Student: The target is bacterial translation initiation factor IF-3, from Pseudomonadota, possibly just one domain of it. The binder is an antibody Fv, numbered sequentially along each chain.

Target: MGDCNISTPDNKQNRKNQEIRVPRVRVIGSDGEMVGVLSRDEALAKAEEEGLDLVEIQPQADPPVCKIMDFGKFKFEQQKMANEAKKKTKQVE

Starting binder: VH: QVQLVQSGAEVKKPGASVKVSCKASGYTFTGLYISWVRQAPGQGLEWMGWIDPEDGTTNYAQKLQGRVTMTTDTSTSTAYMELRSLRSDDTAVYYCARLLFLDPFALDLWGRGTLVTVSS VL: DIQMTQSPSSVSASVGDRVTITCRASQGIDKELAWYQQKPGKAPKLLIYAASKLQSGVPSRFSGSGSGTDFTLTISSLQPEDFATYYCQQNLKSPVTFGGGTKVEIK

Computed backbone of the complex, before any changes:
């Protein structure tokens, strides 16, 4: 069981868009701006207006923190980092 | 131990640039934003901006837009702040600080500061 | 931008006194307010977040209250080590803004 789950603890899949079920979220805009605390529906609308995704980046925060971003790009970068960490950390099984 | 270690004091002439480093240790660097805050002698705290080390997204104070660049090097867990076209009123202590998104949502860890003096 | 106005700018008080510092936001920020302590020559230190929650390791004589636009930091019994400048900060919206600071001097 020497896989990236051990060396890159994925204690969450980043929820996006409709997968986010909390009523309020803190929103960081695509330009890095802290927009504020918005209702889920307002946050989703803002991401949709930009043609981007609402991605939950800190689900345990109160309220949860979301960032408006291209989810495909984010997921690609996360996989790339996990692959690099796996190369470096020779799994201690 | 969890800490942010900043580069040393600098003396610059007007018109020059300065690049201050901030090395993080003891936590996952890419998981949290790095904010930069400066303080002119005898004055209050002024937010300069922040950077998300995960994807390089930045947000700068409008006053500094065009003169400041914030970057990170995730391989060394180091954040950088470069301020260009320095003026005498840029003389200040420059702090890096970690923005924690969990409870607390605040700047919970600060570097010791880097004095940048701009004089002829 | 959300402007943060602190008062008083300074206060001189004796050990054991109750000290109250106020901070007003130019628009509603709910409870998205932090308080920092800065001693001379040192970096700021987080005291209070979410207007009223005490940061770990901070003495219980510090407390925060308020929501919306009006906020208060209280030191219930001033100690010699509380000589410092105190800053409020809103963290609801960019740009993040600080109050002008309140210097607390021990008589």
């Amino acid at each position: 069981m020497g896989d990236c789950n051990i060396s890159t603890p994925d204690n969450k899949q980043n929820r996006k868009n409709q997968e986010i079920r909390v009523p309020r979220v803190r929103v960081i805009g695509s330009d890095g701006e802290m927009v504020g605390v918005l209702s889920r529906d307002e946050a989703l609308a803002k991401a949709e207006e930009e043609g981007l995704d609402l991605v939950e980046i800190q689900p345990q925060a109160d309220p949860p923190v979301c960032k408006i971003m291209d989810f495909g790009k984010f997921k690609f970068e996360q996989q790339k980092m996990a692959n690099e960490a796996k190369k470096k950390t020779k799994q201690v099984e | 131990q969890v800490q942010l270690v900043q580069s040393g004091a600098e003396v610059k002439k007007p018109g020059a640039s300065v690049k201050v480093s901030c090395k993080a240790s003891g936590y996952t660097f890419t998981g949290l934003y790095i904010s930069w805050v400066r303080q002119a002698p005898g004055q209050g705290l002024e937010w300069m901006g922040w950077i998300d080390p995960e994807d390089g997204t930045t947000n700068y104070a409008q006053k500094l837009q065009g003169r400041v660049t914030m970057t990170t090097d995730t391989s060394t867990s180091t954040a950088y702040m470069e301020l260009r076209s320095l003026r005498s009123d840029d003389t200040a202590v420059y702090y890096c600080a970690r923005l924690l998104f969990l409870d607390p949502f605040a700047l919970d860890l600060w570097g010791r500061g880097t004095l940048v003096t701009v004089s002829s | 931008d959300i402007q943060m106005t602190q008062s008083p700018s300074s206060v001189s008080a004796s050990v054991g006194d109750r000290v109250t510092i106020t901070c007003r936001a130019s628009q509603g920020i709910d409870k998205e307010l932090a308080w920092y302590q800065q001693k001379p020559g040192k970096a700021p230190k987080l005291l209070i977040y979410a207007a009223s929650k005490l940061q770990s390791g901070v003495p219980s004589r510090f407390s925060g209250s308020g929501s919306g636009t009006d906020f208060t930091l209280t030191i219930s019994s001033l100690q010699p080590e509380d000589f410092a400048t105190y800053y409020c900060q809103q963290n609801l919206k960019s740009p993040v803004t600080f109050g002008g600071g309140t210097k607390v001097e021990i008589k």

Where does it sit?

Tutor: On a patch of strands and loops beside a helix. The light chain meets target R26 and the stretch from E33 to G36. The heavy chain covers target I28, M34 and Q58, and its D52 and D55 form salt bridges with target K67. All structures and outcomes here are a model's predictions, plausible but untested by experiment.

Student: With that as the reference, take heavy F101W + light S94V. F101, in CDR-H3, packs against target I28, Q58 and V65. S94, in CDR-L3, touches target E33 and M34 and hydrogen-bonds to the M34 backbone. How would the pair change engagement?

Tutor: Predicted engagement weakens greatly, and the model cannot place the variant reliably. Tryptophan may be too bulky, and valine lacks a hydroxyl, but either could be responsible. The reference stays.

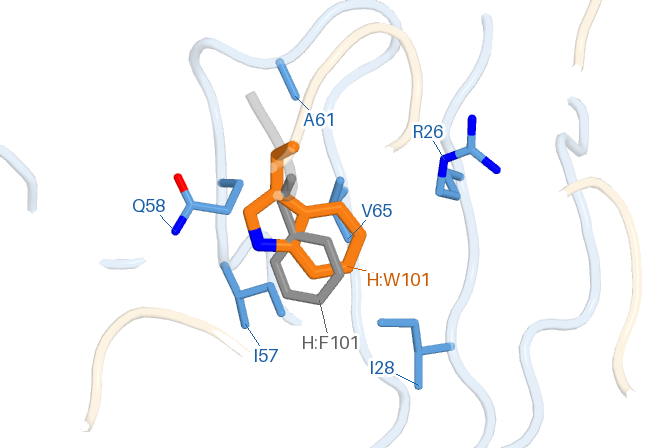
Heavy F101W laid onto the reference pose near target I28, Q58 and V65, with the old side chain gray, the new one orange and target residues blue. These views use one predicted model apiece and draw its polar contacts as dashes; the description keeps to bonds found in a majority of the models.

Student: Will light S94T alone, at that contact with target E33 and M34, let the binder engage more strongly?

Tutor: Yes, far more strongly in the prediction, and it becomes the reference. The contacts are the same, so they don't explain the gain. Threonine keeps the hydroxyl and adds a methyl, which may fit more snugly and steady the loop against the M34 backbone.

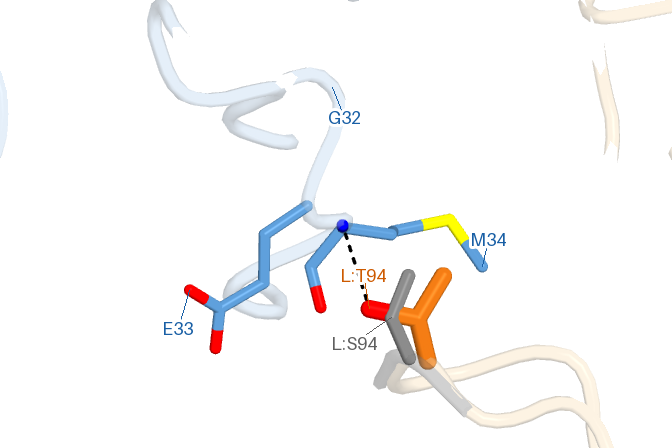
Light S94T beside target G32, E33 and M34.

Student: Next is heavy F105E + light T94Y. F105, in CDR-H3, lies against target R26 and M34, while T94 holds the M34 backbone. Does this hurt or help?

Tutor: It hurts predicted binding badly, leaving no dependable pose, and is dropped. Glutamate might seem a partner for R26, but it puts charge beside a methionine, and tyrosine may be too large for threonine's place. Their effects can't be separated.

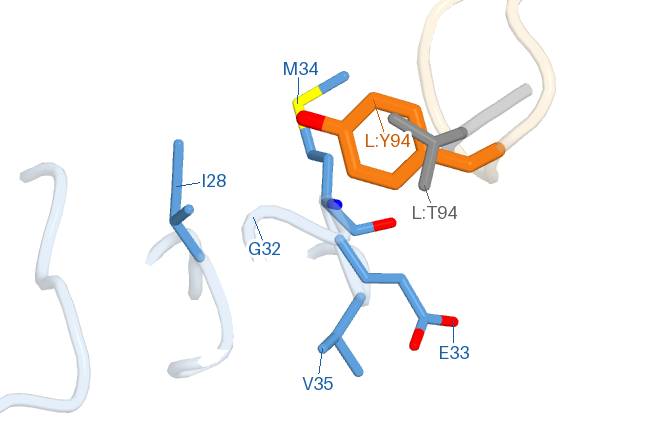
Light T94Y laid onto the reference pose near target G32, E33, M34 and V35.

Student: Heavy W50, in CDR-H2, packs on target M34 and hydrogen-bonds to the G32 backbone. Light K93 only grazes target M34 to G36. Is heavy W50F + light K93R deleterious?

Tutor: Yes, severely so in the model, and neither is kept. F50 touches G32 and M34, and R93 rests on target V35, but the hydrogen bond is gone because phenylalanine has no ring NH. That is a plausible cause, though the arginine may contribute.

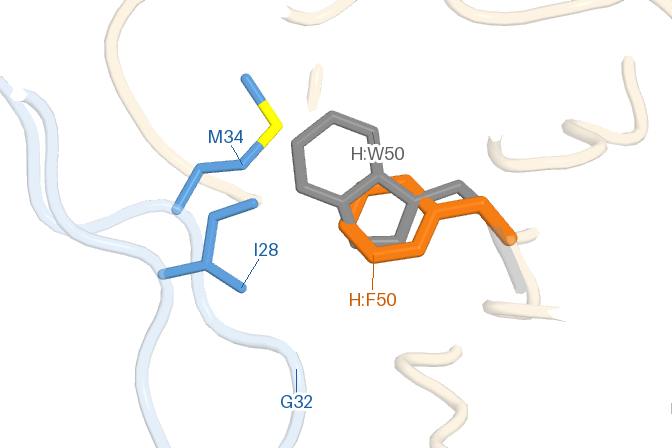
Heavy W50F with target I28, G32 and M34.

Student: Characterise heavy L100D + light T94S. L100, in CDR-H3, has no stable target contact, and T94 sits on target E33 and M34.

Tutor: Predicted binding is greatly impaired, so the reference holds. S94 keeps the backbone bonds but stops packing on M34, while heavy F101 picks up target I57. D100 makes no lasting contact either. We already know serine fares worse than threonine here, so the aspartate's share is unclear.

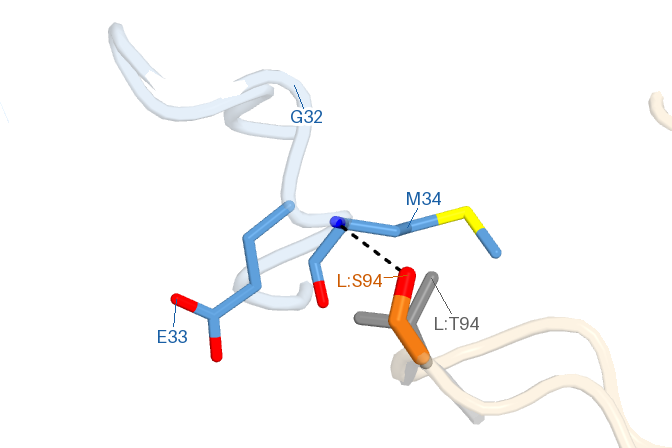
Light T94S next to target G32, E33 and M34.

Student: How would light T94A alone change engagement, given threonine's packing and hydrogen bonds at target M34?

Tutor: It sharply weakens predicted engagement, with no convincing pose, and T94 stays. Alanine can still offer backbone hydrogen bonds, so the side chain itself seems to matter, probably through both its hydroxyl and its shape.

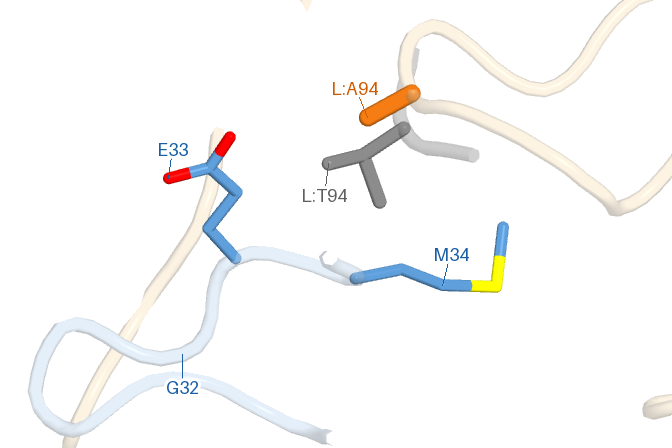
Light T94A alongside target G32, E33 and M34.

Student: Light V96, also in CDR-L3, makes no consistent contact with the target. Will V96L let the binder engage more strongly?

Tutor: Yes, the model expects stronger engagement, and this is the new reference. The longer leucine just reaches target M34. The touch is faint, but it may help complete a nonpolar enclosure around the methionine, together with heavy W50 and F105.

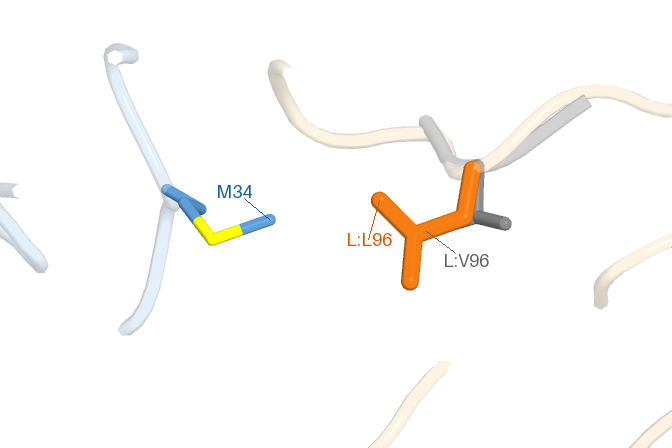
Light V96L near target M34.

Student: With that leucine brushing target M34, say whether light L96E hurts or helps.

Tutor: It hurts predicted binding a great deal, and leucine is retained. E96 actually packs against M34, though heavy N59 loses target E33. Burying a carboxylate against a nonpolar side chain probably costs more than the closer contact returns.

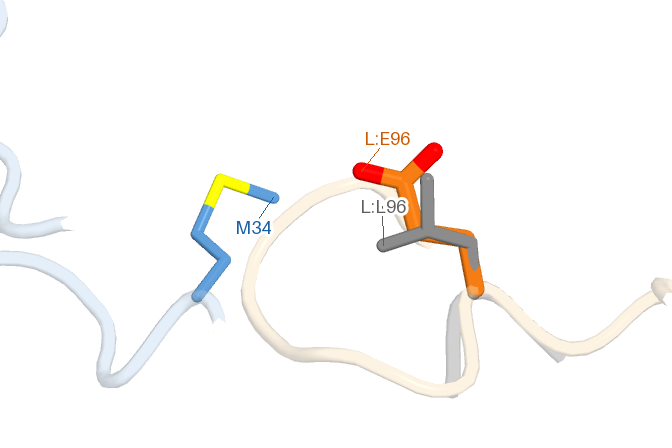
Light L96E near target M34.

Student: Heavy T58, in CDR-H2, only skims target D31 and G32. Is T58H deleterious?

Tutor: No, it is predicted to be about neutral, and the reference is unchanged. Histidine skims the same residues, which suggests this side chain has little to do with the interface.

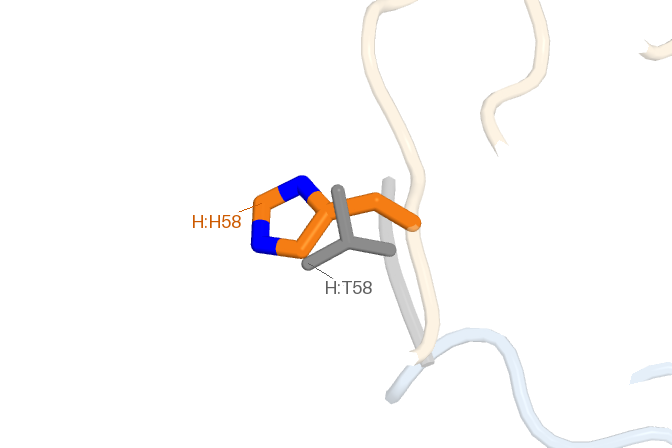
Close-up of heavy T58H, with no target residue near enough to be drawn.

Student: Heavy Y33, in CDR-H1, packs against target I28. Characterise the outcome of Y33S.

Tutor: Binding is impaired in the prediction, so tyrosine stays. Serine keeps no firm contact with the target. Heavy F101 gains target I57, but that apparently can't replace an aromatic ring covering the hydrophobic I28.

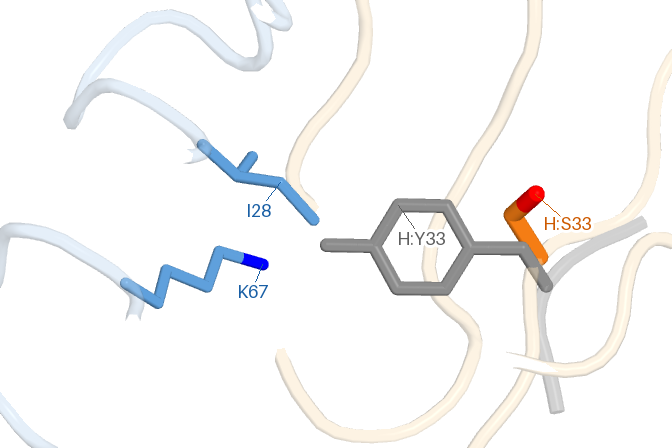
Heavy Y33S with target I28 and K67.

Student: In the reference, heavy E54 in CDR-H2 hardly reaches target F74, and heavy F101 rests on target I28 and V65. How would heavy E54V + F101L change engagement?

Tutor: It strengthens predicted engagement, and both pass into the reference. V54 packs on target M81 in the helix, and L101 on target I57 and Q58. Heavy T30 also reaches M81, and heavy Y33 gains a hydrogen bond to target K67. Valine probably suits the nonpolar helix surface, and the smaller leucine may let the binder settle differently, but neither can be credited alone.

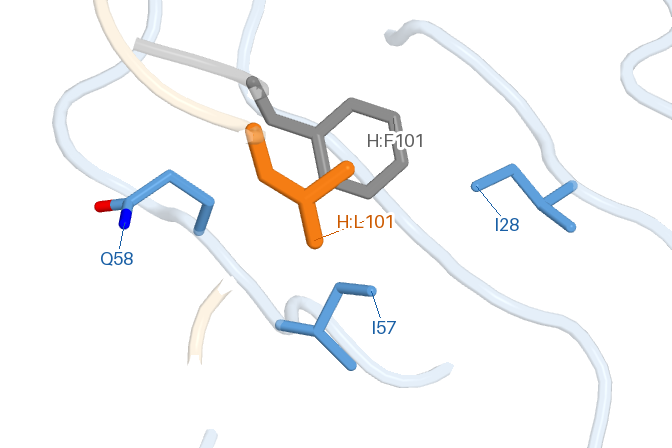
Heavy F101L near target I28, I57 and Q58, with the previous binder laid onto the new pose.

Student: Its neighbour, heavy L102, lies on target Q58, Q60 and A61. Will L102F make engagement stronger?

Tutor: No, it is modelled as about equally strong, and leucine stays. Phenylalanine keeps Q58 and A61 but gives up Q60. This loop surface seems to accept either hydrophobic side chain without rewarding extra size.

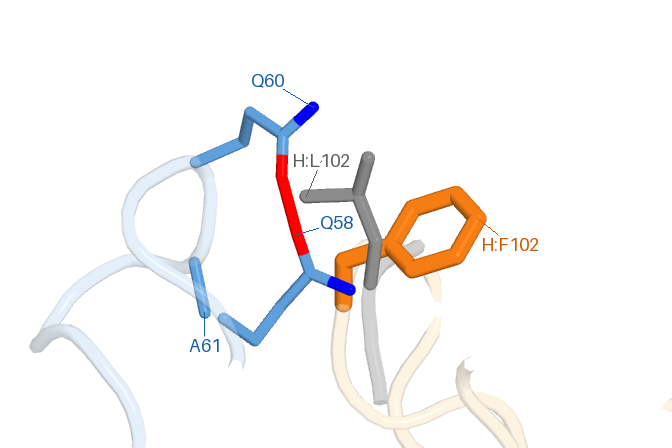
Heavy L102F against target Q58, Q60 and A61.

Student: Heavy V54 packs on target M81, and heavy T58 still grazes target D31 and G32. Does heavy V54L + T58I help or hurt?

Tutor: It hurts, according to the model, and is set aside. L54 reaches target F74 as well as M81, and I58 remains peripheral. However, heavy L101 loses target I57 and Q58, and heavy N59 loses target E33. The longer leucine may nudge the binder out of position, although I58 isn't ruled out.

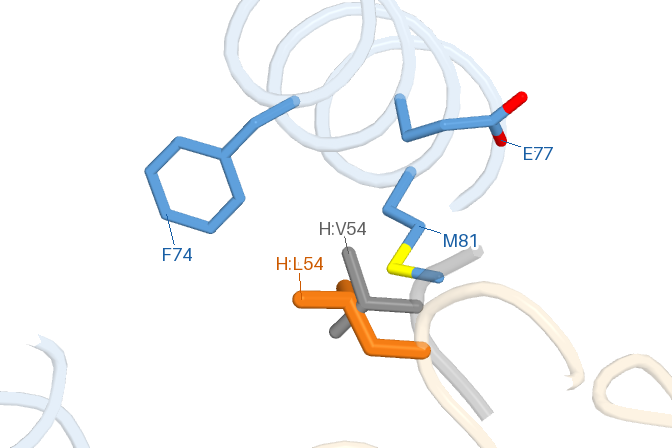
Heavy V54L by target F74, E77 and M81.

Student: Heavy W50 now packs on target I28 and M34 and still bonds to the G32 backbone. Is W50L deleterious?

Tutor: Yes, predicted binding falls, and tryptophan is kept. Leucine makes only glancing contact with G32 and M34. Light L96 closes in on M34, but heavy Y33 loses its bond to target K67, heavy N59 loses target E33, and heavy L101 loses target I57. Tryptophan's broad ring and NH appear to position the surrounding contacts too.

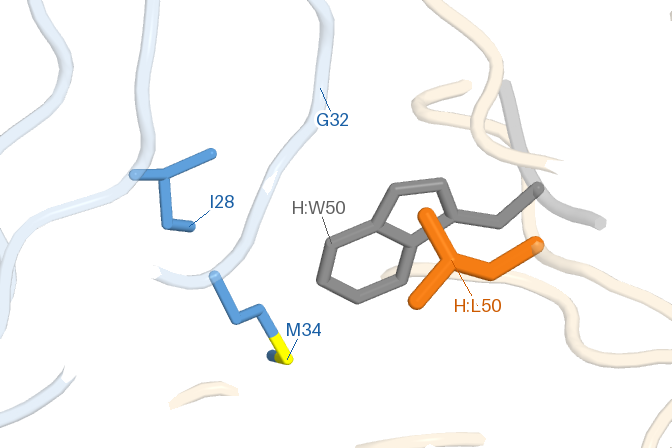
Heavy W50L with target I28, G32 and M34.

Student: Light L92, in CDR-L3, packs against target G36. Characterise the outcome of L92K.

Tutor: Computed binding is heavily impaired, and the reference stands. Lysine scarcely touches target M34 and G36, light N91 loses its backbone hydrogen bond to target R26, and heavy N59 loses target E33. Leucine probably lies well on the flat surface that glycine exposes, whereas lysine fits loosely and brings positive charge near R26.

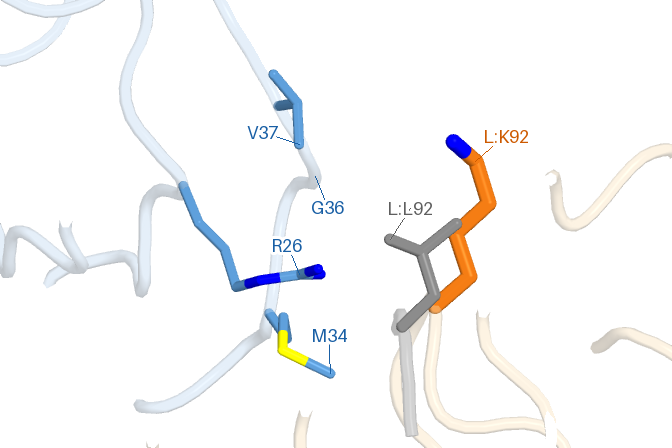
Light L92K among target R26, M34, G36 and V37.

Student: Which design comes out best overall?

Tutor: The one carrying heavy E54V + F101L and light S94T + V96L. It is predicted to bind far better than the starting design, with a confidently modelled interface.

Final binder: VH: QVQLVQSGAEVKKPGASVKVSCKASGYTFTGLYISWVRQAPGQGLEWMGWIDPVDGTTNYAQKLQGRVTMTTDTSTSTAYMELRSLRSDDTAVYYCARLLLLDPFALDLWGRGTLVTVSS VL: DIQMTQSPSSVSASVGDRVTITCRASQGIDKELAWYQQKPGKAPKLLIYAASKLQSGVPSRFSGSGSGTDFTLTISSLQPEDFATYYCQQNLKTPLTFGGGTKVEIK

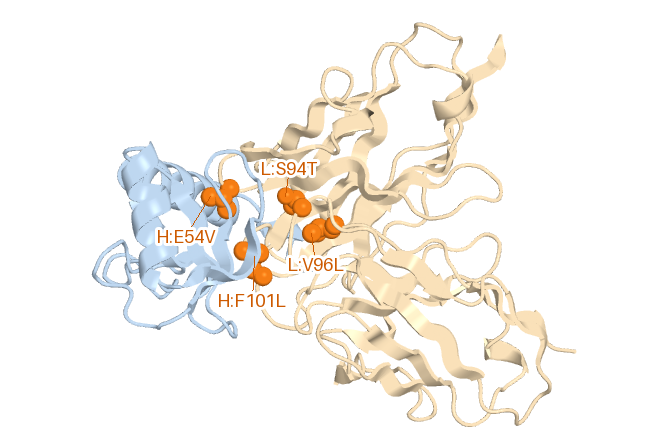
The whole final complex, with the target pale blue, the binder pale orange and side chains that differ from the start as orange spheres.

Student: So what does this target want from a binder?

Tutor: The predictions favor a nonpolar surround for target M34 and I28, with hydrogen bonds to the nearby backbone. That means threonine at light 94, leucine at light 92 and 96, tryptophan at heavy 50 and tyrosine at heavy 33, with heavy F105 also covering M34. Valine at heavy 54 and leucine at heavy 101 are favored as a pair, meeting target M81, I57 and Q58. Heavy 102 accepts leucine or phenylalanine, and heavy 58 threonine or histidine.

The best design also pairs heavy D52 and D55 with target K67, and light E32 with target R26, while heavy framework T74 and S77 reach target M81 and K88. No variant probes those binder positions.

The predictions argue against glutamate at light 96, lysine at light 92, and shrinking heavy 33, heavy 50 or light 94. Added bulk at heavy 54 or 101 and acids at heavy 100 or 105 are suspect too, though they appear only alongside other substitutions.